A glutamate in a loop of the target placed a negative charge beside a largely hydrophobic patch of valine, isoleucine and leucine side chains. The target was an NfeD-like C-terminal domain-containing protein from Actinomycetota, possibly a single domain of it, and the binder was a 125-residue nanobody (VHH). All structures and effects were derived by comparing computed models, and none was measured.

Target sequence: MTPTSPLGSQVPDDASQDLVGTIGWVTVPIVIGHPGEVVVPVRGGTEAFAAWSDEPVAKNTRVVVVECRTARSVSVSPLNLG

Starting nanobody sequence: EVQLVESGGGLVQPGGSLRLSCAASGVTSGAIYMGWFRQAPGKGREFVATHRVEGSGYRTNYADSVKGRFTISRDNAGNSVYLQMNSLRAEDTAVYYCLFVFVSPSNPDSLDGYWGQGTQVTVSS

Modelled complex:
Amino acid sequence: MTPTSPLGSQVPDDASQDLVGTIGWVTVPIVIGHPGEVVVPVRGGTEAFAAWSDEPVAKNTRVVVVECRTARSVSVSPLNLG
Amino acid sequence: EVQLVESGGGLVQPGGSLRLSCAASGVTSGAIYMGWFRQAPGKGREFVATHRVEGSGYRTNYADSVKGRFTISRDNAGNSVYLQMNSLRAEDTAVYYCLFVFVSPSNPDSLDGYWGQGTQVTVSS
Repeated sequence: MTPTSPLGSQVPDDASQDLVGTIGWVTVPIVIGHPGEVVVPVRGGTEAFAAWSDEPVAKNTRVVVVECRTARSVSVSPLNLG
Repeated sequence: EVQLVESGGGLVQPGGSLRLSCAASGVTSGAIYMGWFRQAPGKGREFVATHRVEGSGYRTNYADSVKGRFTISRDNAGNSVYLQMNSLRAEDTAVYYCLFVFVSPSNPDSLDGYWGQGTQVTVSS
């Protein structure tokens, strides 16, 4: 059985539990130099994280987490459907 | 159903080059996001490069540690992604994984993400 989605909360002893690759959505817009907020699915619900991006990302944009910066912050890439 | 298969890994000396490929099967449309990630022993999976839809075109991004050395590209159909890795260093040693995100064929408001099983890259003298 391959691993399932990683958890959003800290689980320090299992690297397969990080958020990288999880799809979420922006709840507070991201601007250059200032983080916004994303919500991602985690075990049992959703969690909010401070979110950084190399480009502005509007509220309600879906994103993929590309990096866990800290326990409470992530870098994301927008998923633009056109 | 959908399967991603990475290939092109191997053992190479520092300063060498490798080209990784990731091919998707079982899909009905091209991916809107294709990314390469890597995981070194005892570490979390880290971002390497991404190639994604942006408006009517595409956008690429690279981790700072690989800029100028690695190049991401895709086929026209959006079913394969490639990573050309030049000037390889010992710290590039890792299992490399691809991640594709598709619009769900059953629900255009839903997105599906898939990981490959990984390909080992070892840079060692």

Residues were numbered sequentially along each chain, without an antibody numbering scheme. In the starting model, framework residues F37, F47 and W115 covered a patch formed by target V20, G21 and V66. CDR1 and CDR3 lay against target I23, R62, V64, L79 and L81, while CDR2 faced the glutamate, E55. Each mutant was built on and compared with the template, meaning the best design up to that point. Substitutions always refer to the binder.

## Mutant 1

When V101->S was introduced, the predicted complex with the target was much weaker. In the template, this CDR3 valine packed against target I23 and L79, whereas the mutant could not be placed reliably on the target. Serine is smaller and polar, so it probably failed to cover these two hydrophobic side chains.

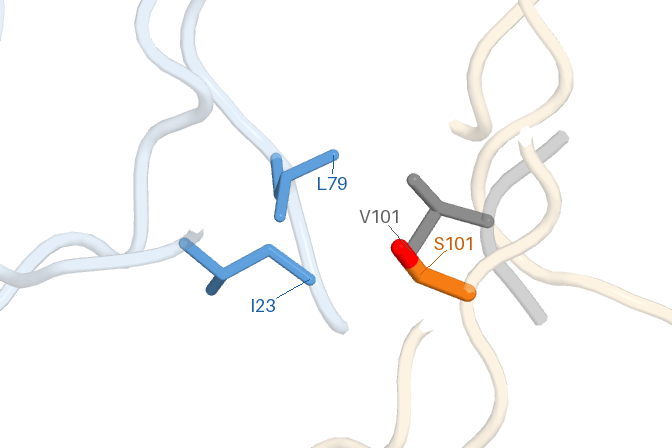
V101->S near target I23 and L79, with the old side chain in gray, the new one in orange and target residues in blue. Only one of the repeated predictions is pictured each time, with dashes for its possible hydrogen bonds; the text counts only contacts that most of the models share.

## Mutant 2

Our model estimated that Y33->M with R59->K diminished binding. In CDR1, methionine kept the tyrosine's packing on target V64 and L79. In CDR2, lysine kept the salt bridge to target E55 but lost the arginine's packing against it. New contacts elsewhere, including hydrogen bonds to target P78 and N80, did not compensate. Either the missing aromatic ring or the reduced contact with E55 could have been responsible.

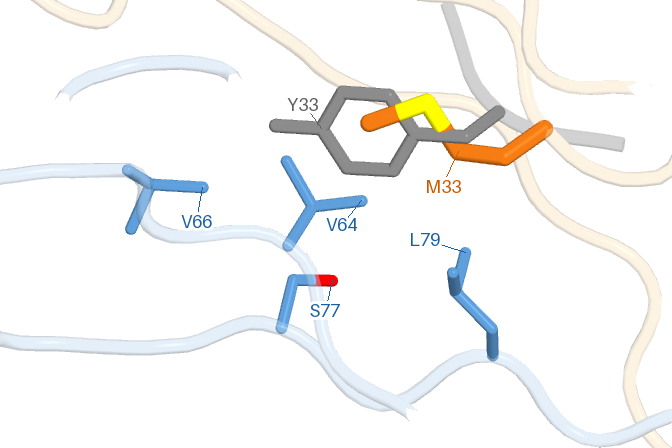
Y33->M with target V64, V66, S77 and L79.

## Mutant 3

Carrying Y33->I and V103->L, the binder was severely impaired in predicted binding relative to the template, and its position became uncertain. Y33 had rested on target V64 and L79, while V103 in CDR3 had only grazed target L81. A short, branched isoleucine may not have covered the same surface as the ring, although the leucine could also have contributed.

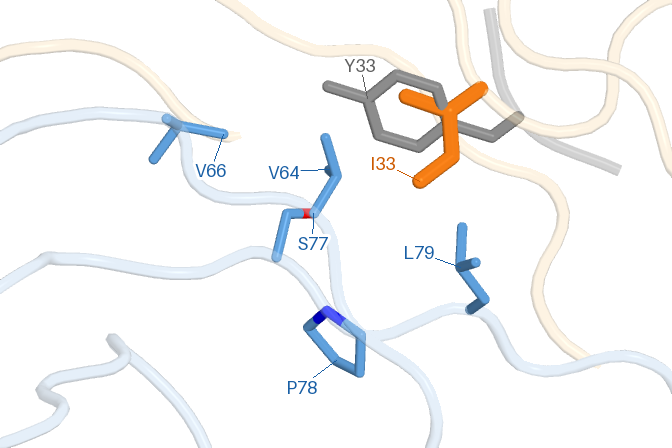
Y33->I with target V64, V66, S77, P78 and L79.

## Mutant 4

With G113->S, predicted binding came out stronger than for the template. The CDR3 glycine had made only marginal contact with target I23. Serine packed against that residue and formed a hydrogen bond to the backbone of target G21, suggesting that a small polar side chain filled unused space. This mutant became the template.

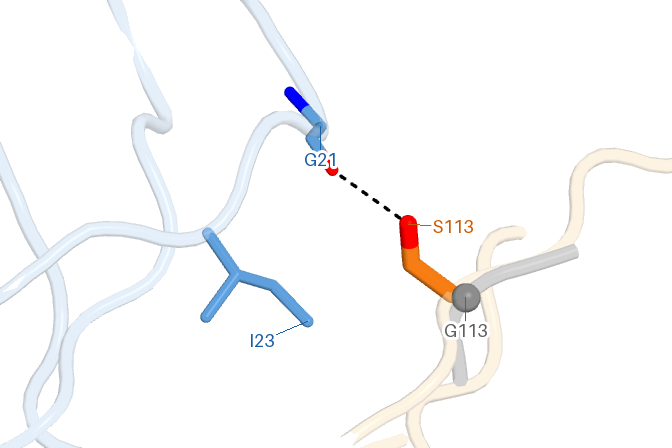
G113->S with target G21 and I23.

## Mutant 5

As a result of Y33->I and R52->I, much of the predicted affinity was lost, and no dependable binding arrangement emerged. R52 in CDR2 had formed a salt bridge with target E55, hydrogen-bonded to S77 and packed on P78. An isoleucine side chain can make neither polar interaction. Because the Y33 ring over target V64 and L79 was also removed, the loss could not be assigned to one position.

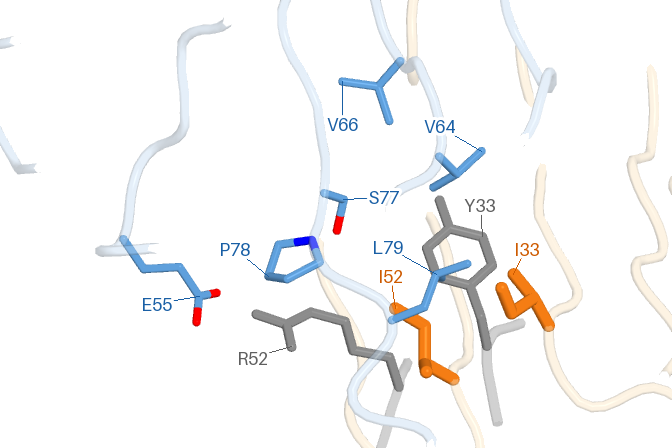
Y33->I and R52->I with target E55, V64, V66, S77, P78 and L79.

## Mutant 6

The changes Y33->K and V53->I left the binder's modelled hold on the target far looser. No trustworthy complex was obtained from which to read new contacts. Lysine would have brought a charge to the hydrophobic target residues V64 and L79, a plausible penalty. Isoleucine added bulk where V53 in CDR2 had packed on target N80, with an unknown separate effect.

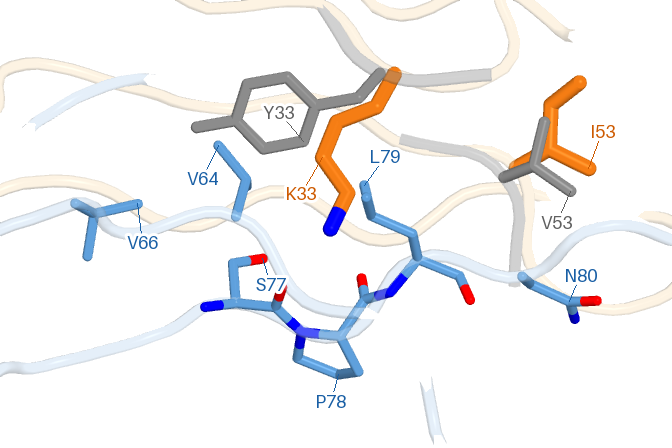
Y33->K and V53->I, laid onto the template's pose, with target V64, V66, S77, P78, L79 and N80.

## Mutant 7

When R59->Y and L99->I were introduced, the predicted complex was much weaker. Tyrosine scarcely reached target E55, so both the salt bridge and the packing of R59 disappeared. In CDR3, I99 still lay on target G21, as leucine had. Elsewhere, R52 gained a hydrogen bond to the target P78 backbone, but L111 left target L79 and S113 lost its bond to G21. Removing the charge pair was a likely contributor, though it was not tested alone.

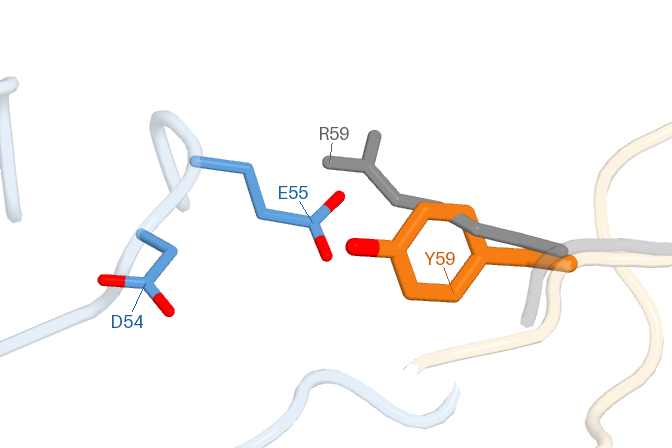
R59->Y with target D54 and E55.

## Mutant 8

Our model estimated that I32->V with Y33->R greatly diminished binding, leaving the binder without a well-defined placement. In this template, I32 only brushed target L79, N80 and L81, whereas Y33 packed on V64 and L79. Arginine has a flat end group, but its charge was probably ill suited to that nonpolar surface. An additional cost from shortening residue 32 could not be excluded.

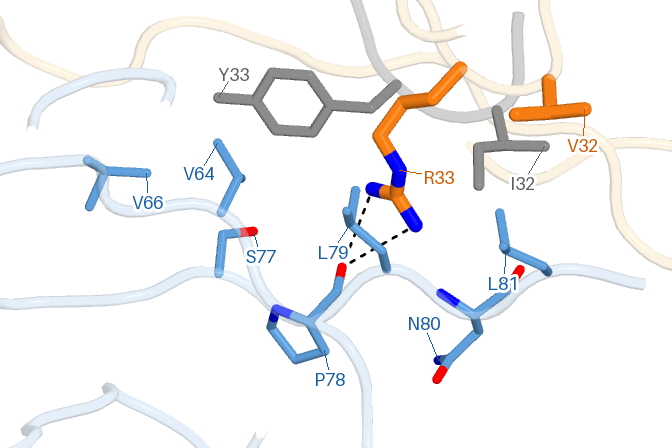
I32->V and Y33->R with target V64, V66 and S77 through L81.

## Mutant 9

Carrying L99->Y and L111->V, the binder was improved in predicted binding over the template. Leucine 99 had packed only on target G21, while tyrosine also reached V64 and hydrogen-bonded to the G21 backbone. Glycine leaves the main chain accessible, which may have suited a large ring with a polar tip. The smaller V111 in CDR3 kept target I23, L79 and L81 but gave up R62.

The binder also shifted, bringing I32 against target L79 and Y33 against S77, while S113 lost its hydrogen bond to G21. The gain belonged to the pair of substitutions, and both were carried into the new template.

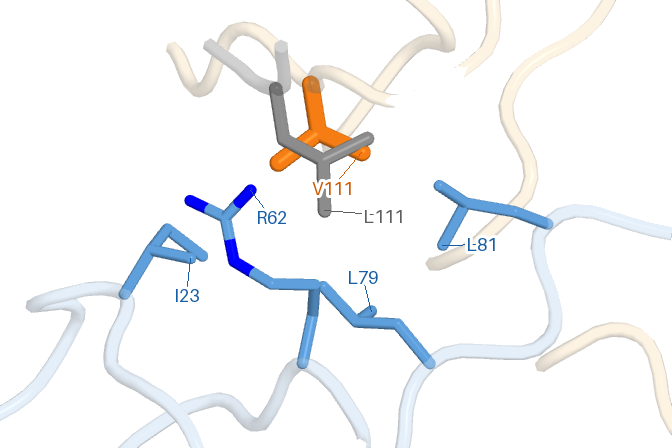
L111->V with target I23, R62, L79 and L81.

## Mutant 10

With I32->V and Y99->I, predicted binding came out far weaker than for the template. I99 hardly contacted target G21, and the tyrosine's hydrogen bond and packing on V64 were gone. V32 no longer packed on target L79 and only skimmed N80 and L81, while R59 stopped packing on target E55. Both replacements appeared too short to maintain the earlier contacts.

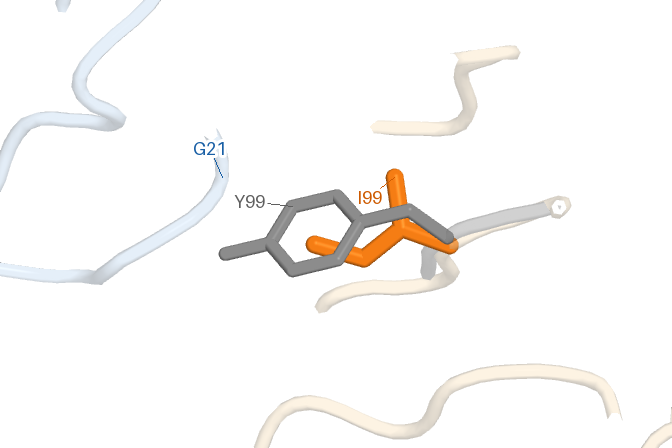
Y99->I with target G21, the old binder laid onto the new pose.

## Mutant 11

As a result of I32->S and Y33->L, predicted affinity fell steeply. S32 made no persistent contact in place of the isoleucine's packing on target L79. L33 kept L79 but lost target V64 and S77. The binder moved, and V111 left target L81, although R52 gained a hydrogen bond to the P78 backbone. Smaller CDR1 side chains seemingly left the hydrophobic patch poorly covered.

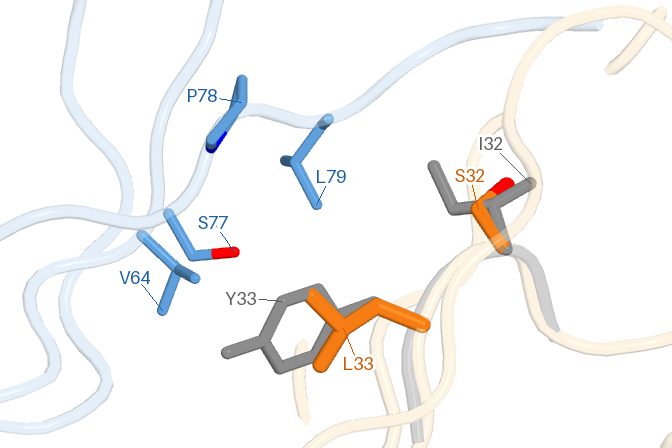
I32->S and Y33->L with target V64, S77, P78 and L79, the old binder laid onto the new pose.

## Mutant 12

The single change Y33->V made the modelled hold on the target far looser. Tyrosine had spanned target V64, S77 and L79, and with valine no reliable complex was found. This mutant isolated position 33 and showed that hydrophobic character alone was insufficient in the model. Reach and breadth probably mattered too, consistent with the milder loss in the mutant bearing the long, nonpolar methionine.

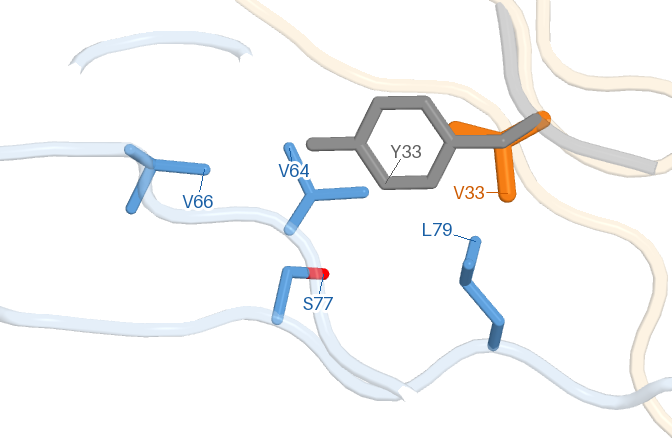
Y33->V, laid onto the template's pose, with target V64, V66, S77 and L79.

## Mutant 13

When R59->K and S113->Q were introduced, the predicted complex was weaker. Lysine again preserved the salt bridge to target E55 without packing against it, and glutamine lay on target I23 as serine had. Y33 and framework R45 gained hydrogen bonds to target S77 and the V20 backbone, respectively. However, F37 traded target V66 for G21, and W115 left V20. Either the slimmer lysine or the disturbed framework packing may have accounted for the decline.

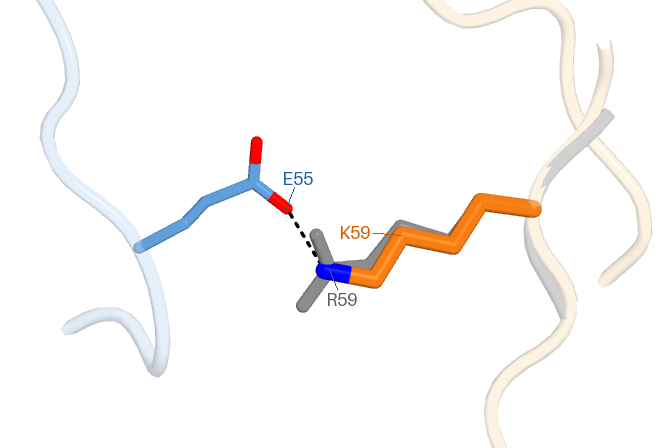
R59->K with target E55, the old binder laid onto the new pose.

## Mutant 14

Our model estimated that R52->V with P108->Y sharply diminished binding, and the binder's location was unresolved. Valine could not reproduce the arginine's polar interactions with target E55 and S77. P108 had been at the fringe of the interface near target L81, but replacing proline might have altered the shape of CDR3. The two effects were not separable.

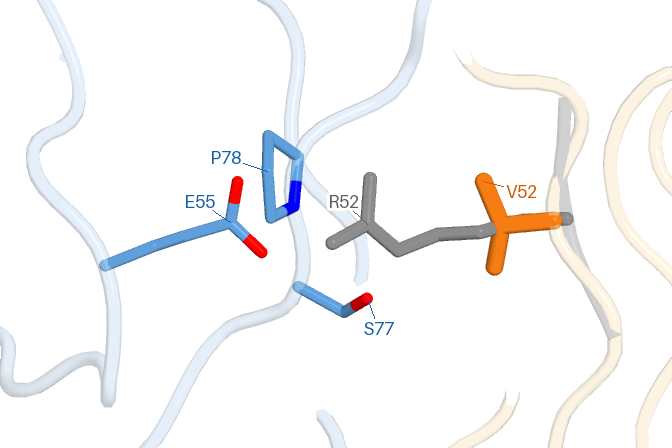
R52->V, laid onto the template's pose, with target E55, S77 and P78.

## Mutant 15

Carrying I32->Y and S113->F, the binder was strongly impaired in predicted binding and gave no credible complex. I32 had packed on target L79, and S113 on target I23. Either aromatic ring may have been too bulky for its place, but there were no dependable new contacts to confirm this.

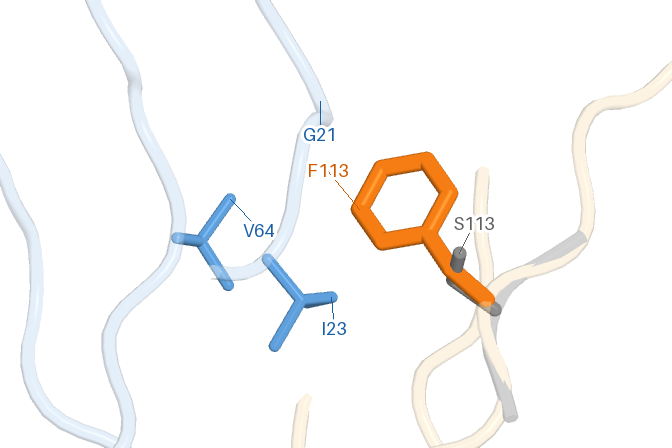
S113->F, laid onto the template's pose, with target G21, I23 and V64.

## Mutant 16

With R52->K and G55->R, predicted binding came out stronger than for the template, and both substitutions were kept. K52 retained the salt bridge to target E55 and the hydrogen bond to S77, and it replaced packing on P78 with a hydrogen bond to that residue's backbone. Binder R55 in CDR2, like the glycine before it, only grazed target N80. V53 lost its packing on target N80, and V101 on L79. A compact amino group may have fitted this polar site well, although the contacts did not clearly explain the gain or apportion it.

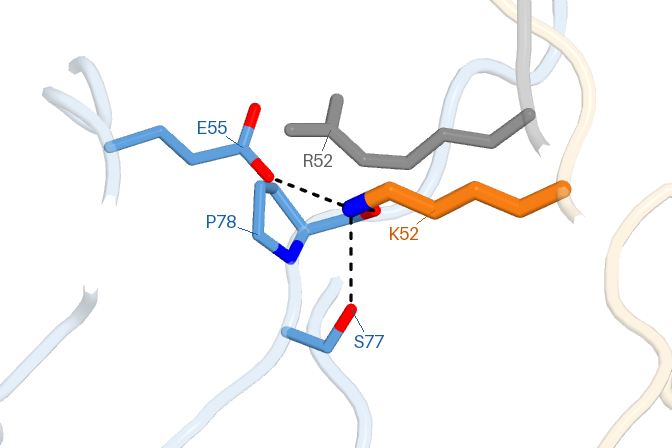
R52->K with target E55, S77 and P78.

## Final design and preferences of the target

Mutant 16 was the best design overall. It carried R52->K, G55->R, L99->Y, L111->V and G113->S, had a confidently modelled interface, and was predicted to bind far better than the starting nanobody.

Final sequence: EVQLVESGGGLVQPGGSLRLSCAASGVTSGAIYMGWFRQAPGKGREFVATHKVERSGYRTNYADSVKGRFTISRDNAGNSVYLQMNSLRAEDTAVYYCYFVFVSPSNPDSVDSYWGQGTQVTVSS

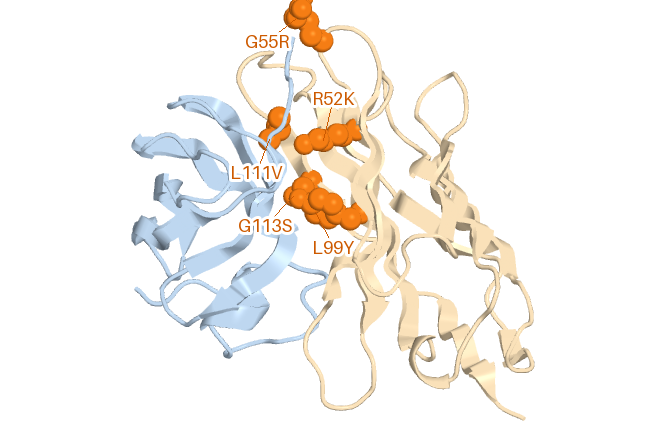
The final complex, with the target in pale blue, the binder in pale orange and side chains that differ from the start as orange spheres.

The predictions favored broad nonpolar coverage of the target's strands and adjoining loop. On the binder, this meant Y33 over target V64 and L79, I32 beside L79 and L81, and valines at 101 and 111 against I23. Framework F37, F47 and W115 covered target V20, G21 and V66, but were never varied. Near target G21, the preferred designs had a tyrosine at 99 that bonded to the backbone and a small serine at 113. Around target E55, they had positive side chains, with lysine at 52 also reaching S77 and P78, and arginine at 59 both pairing with and packing on the glutamate.

The clearest substitutions to avoid were valine at 33 and serine at 101, each of which caused a large predicted loss by itself. Evidence from paired substitutions also argued against other aliphatic or charged residues at 33, uncharged residues at 52 or 59, lysine at 59, isoleucine at 99, smaller residues at 32, and aromatic rings at 32 or 113.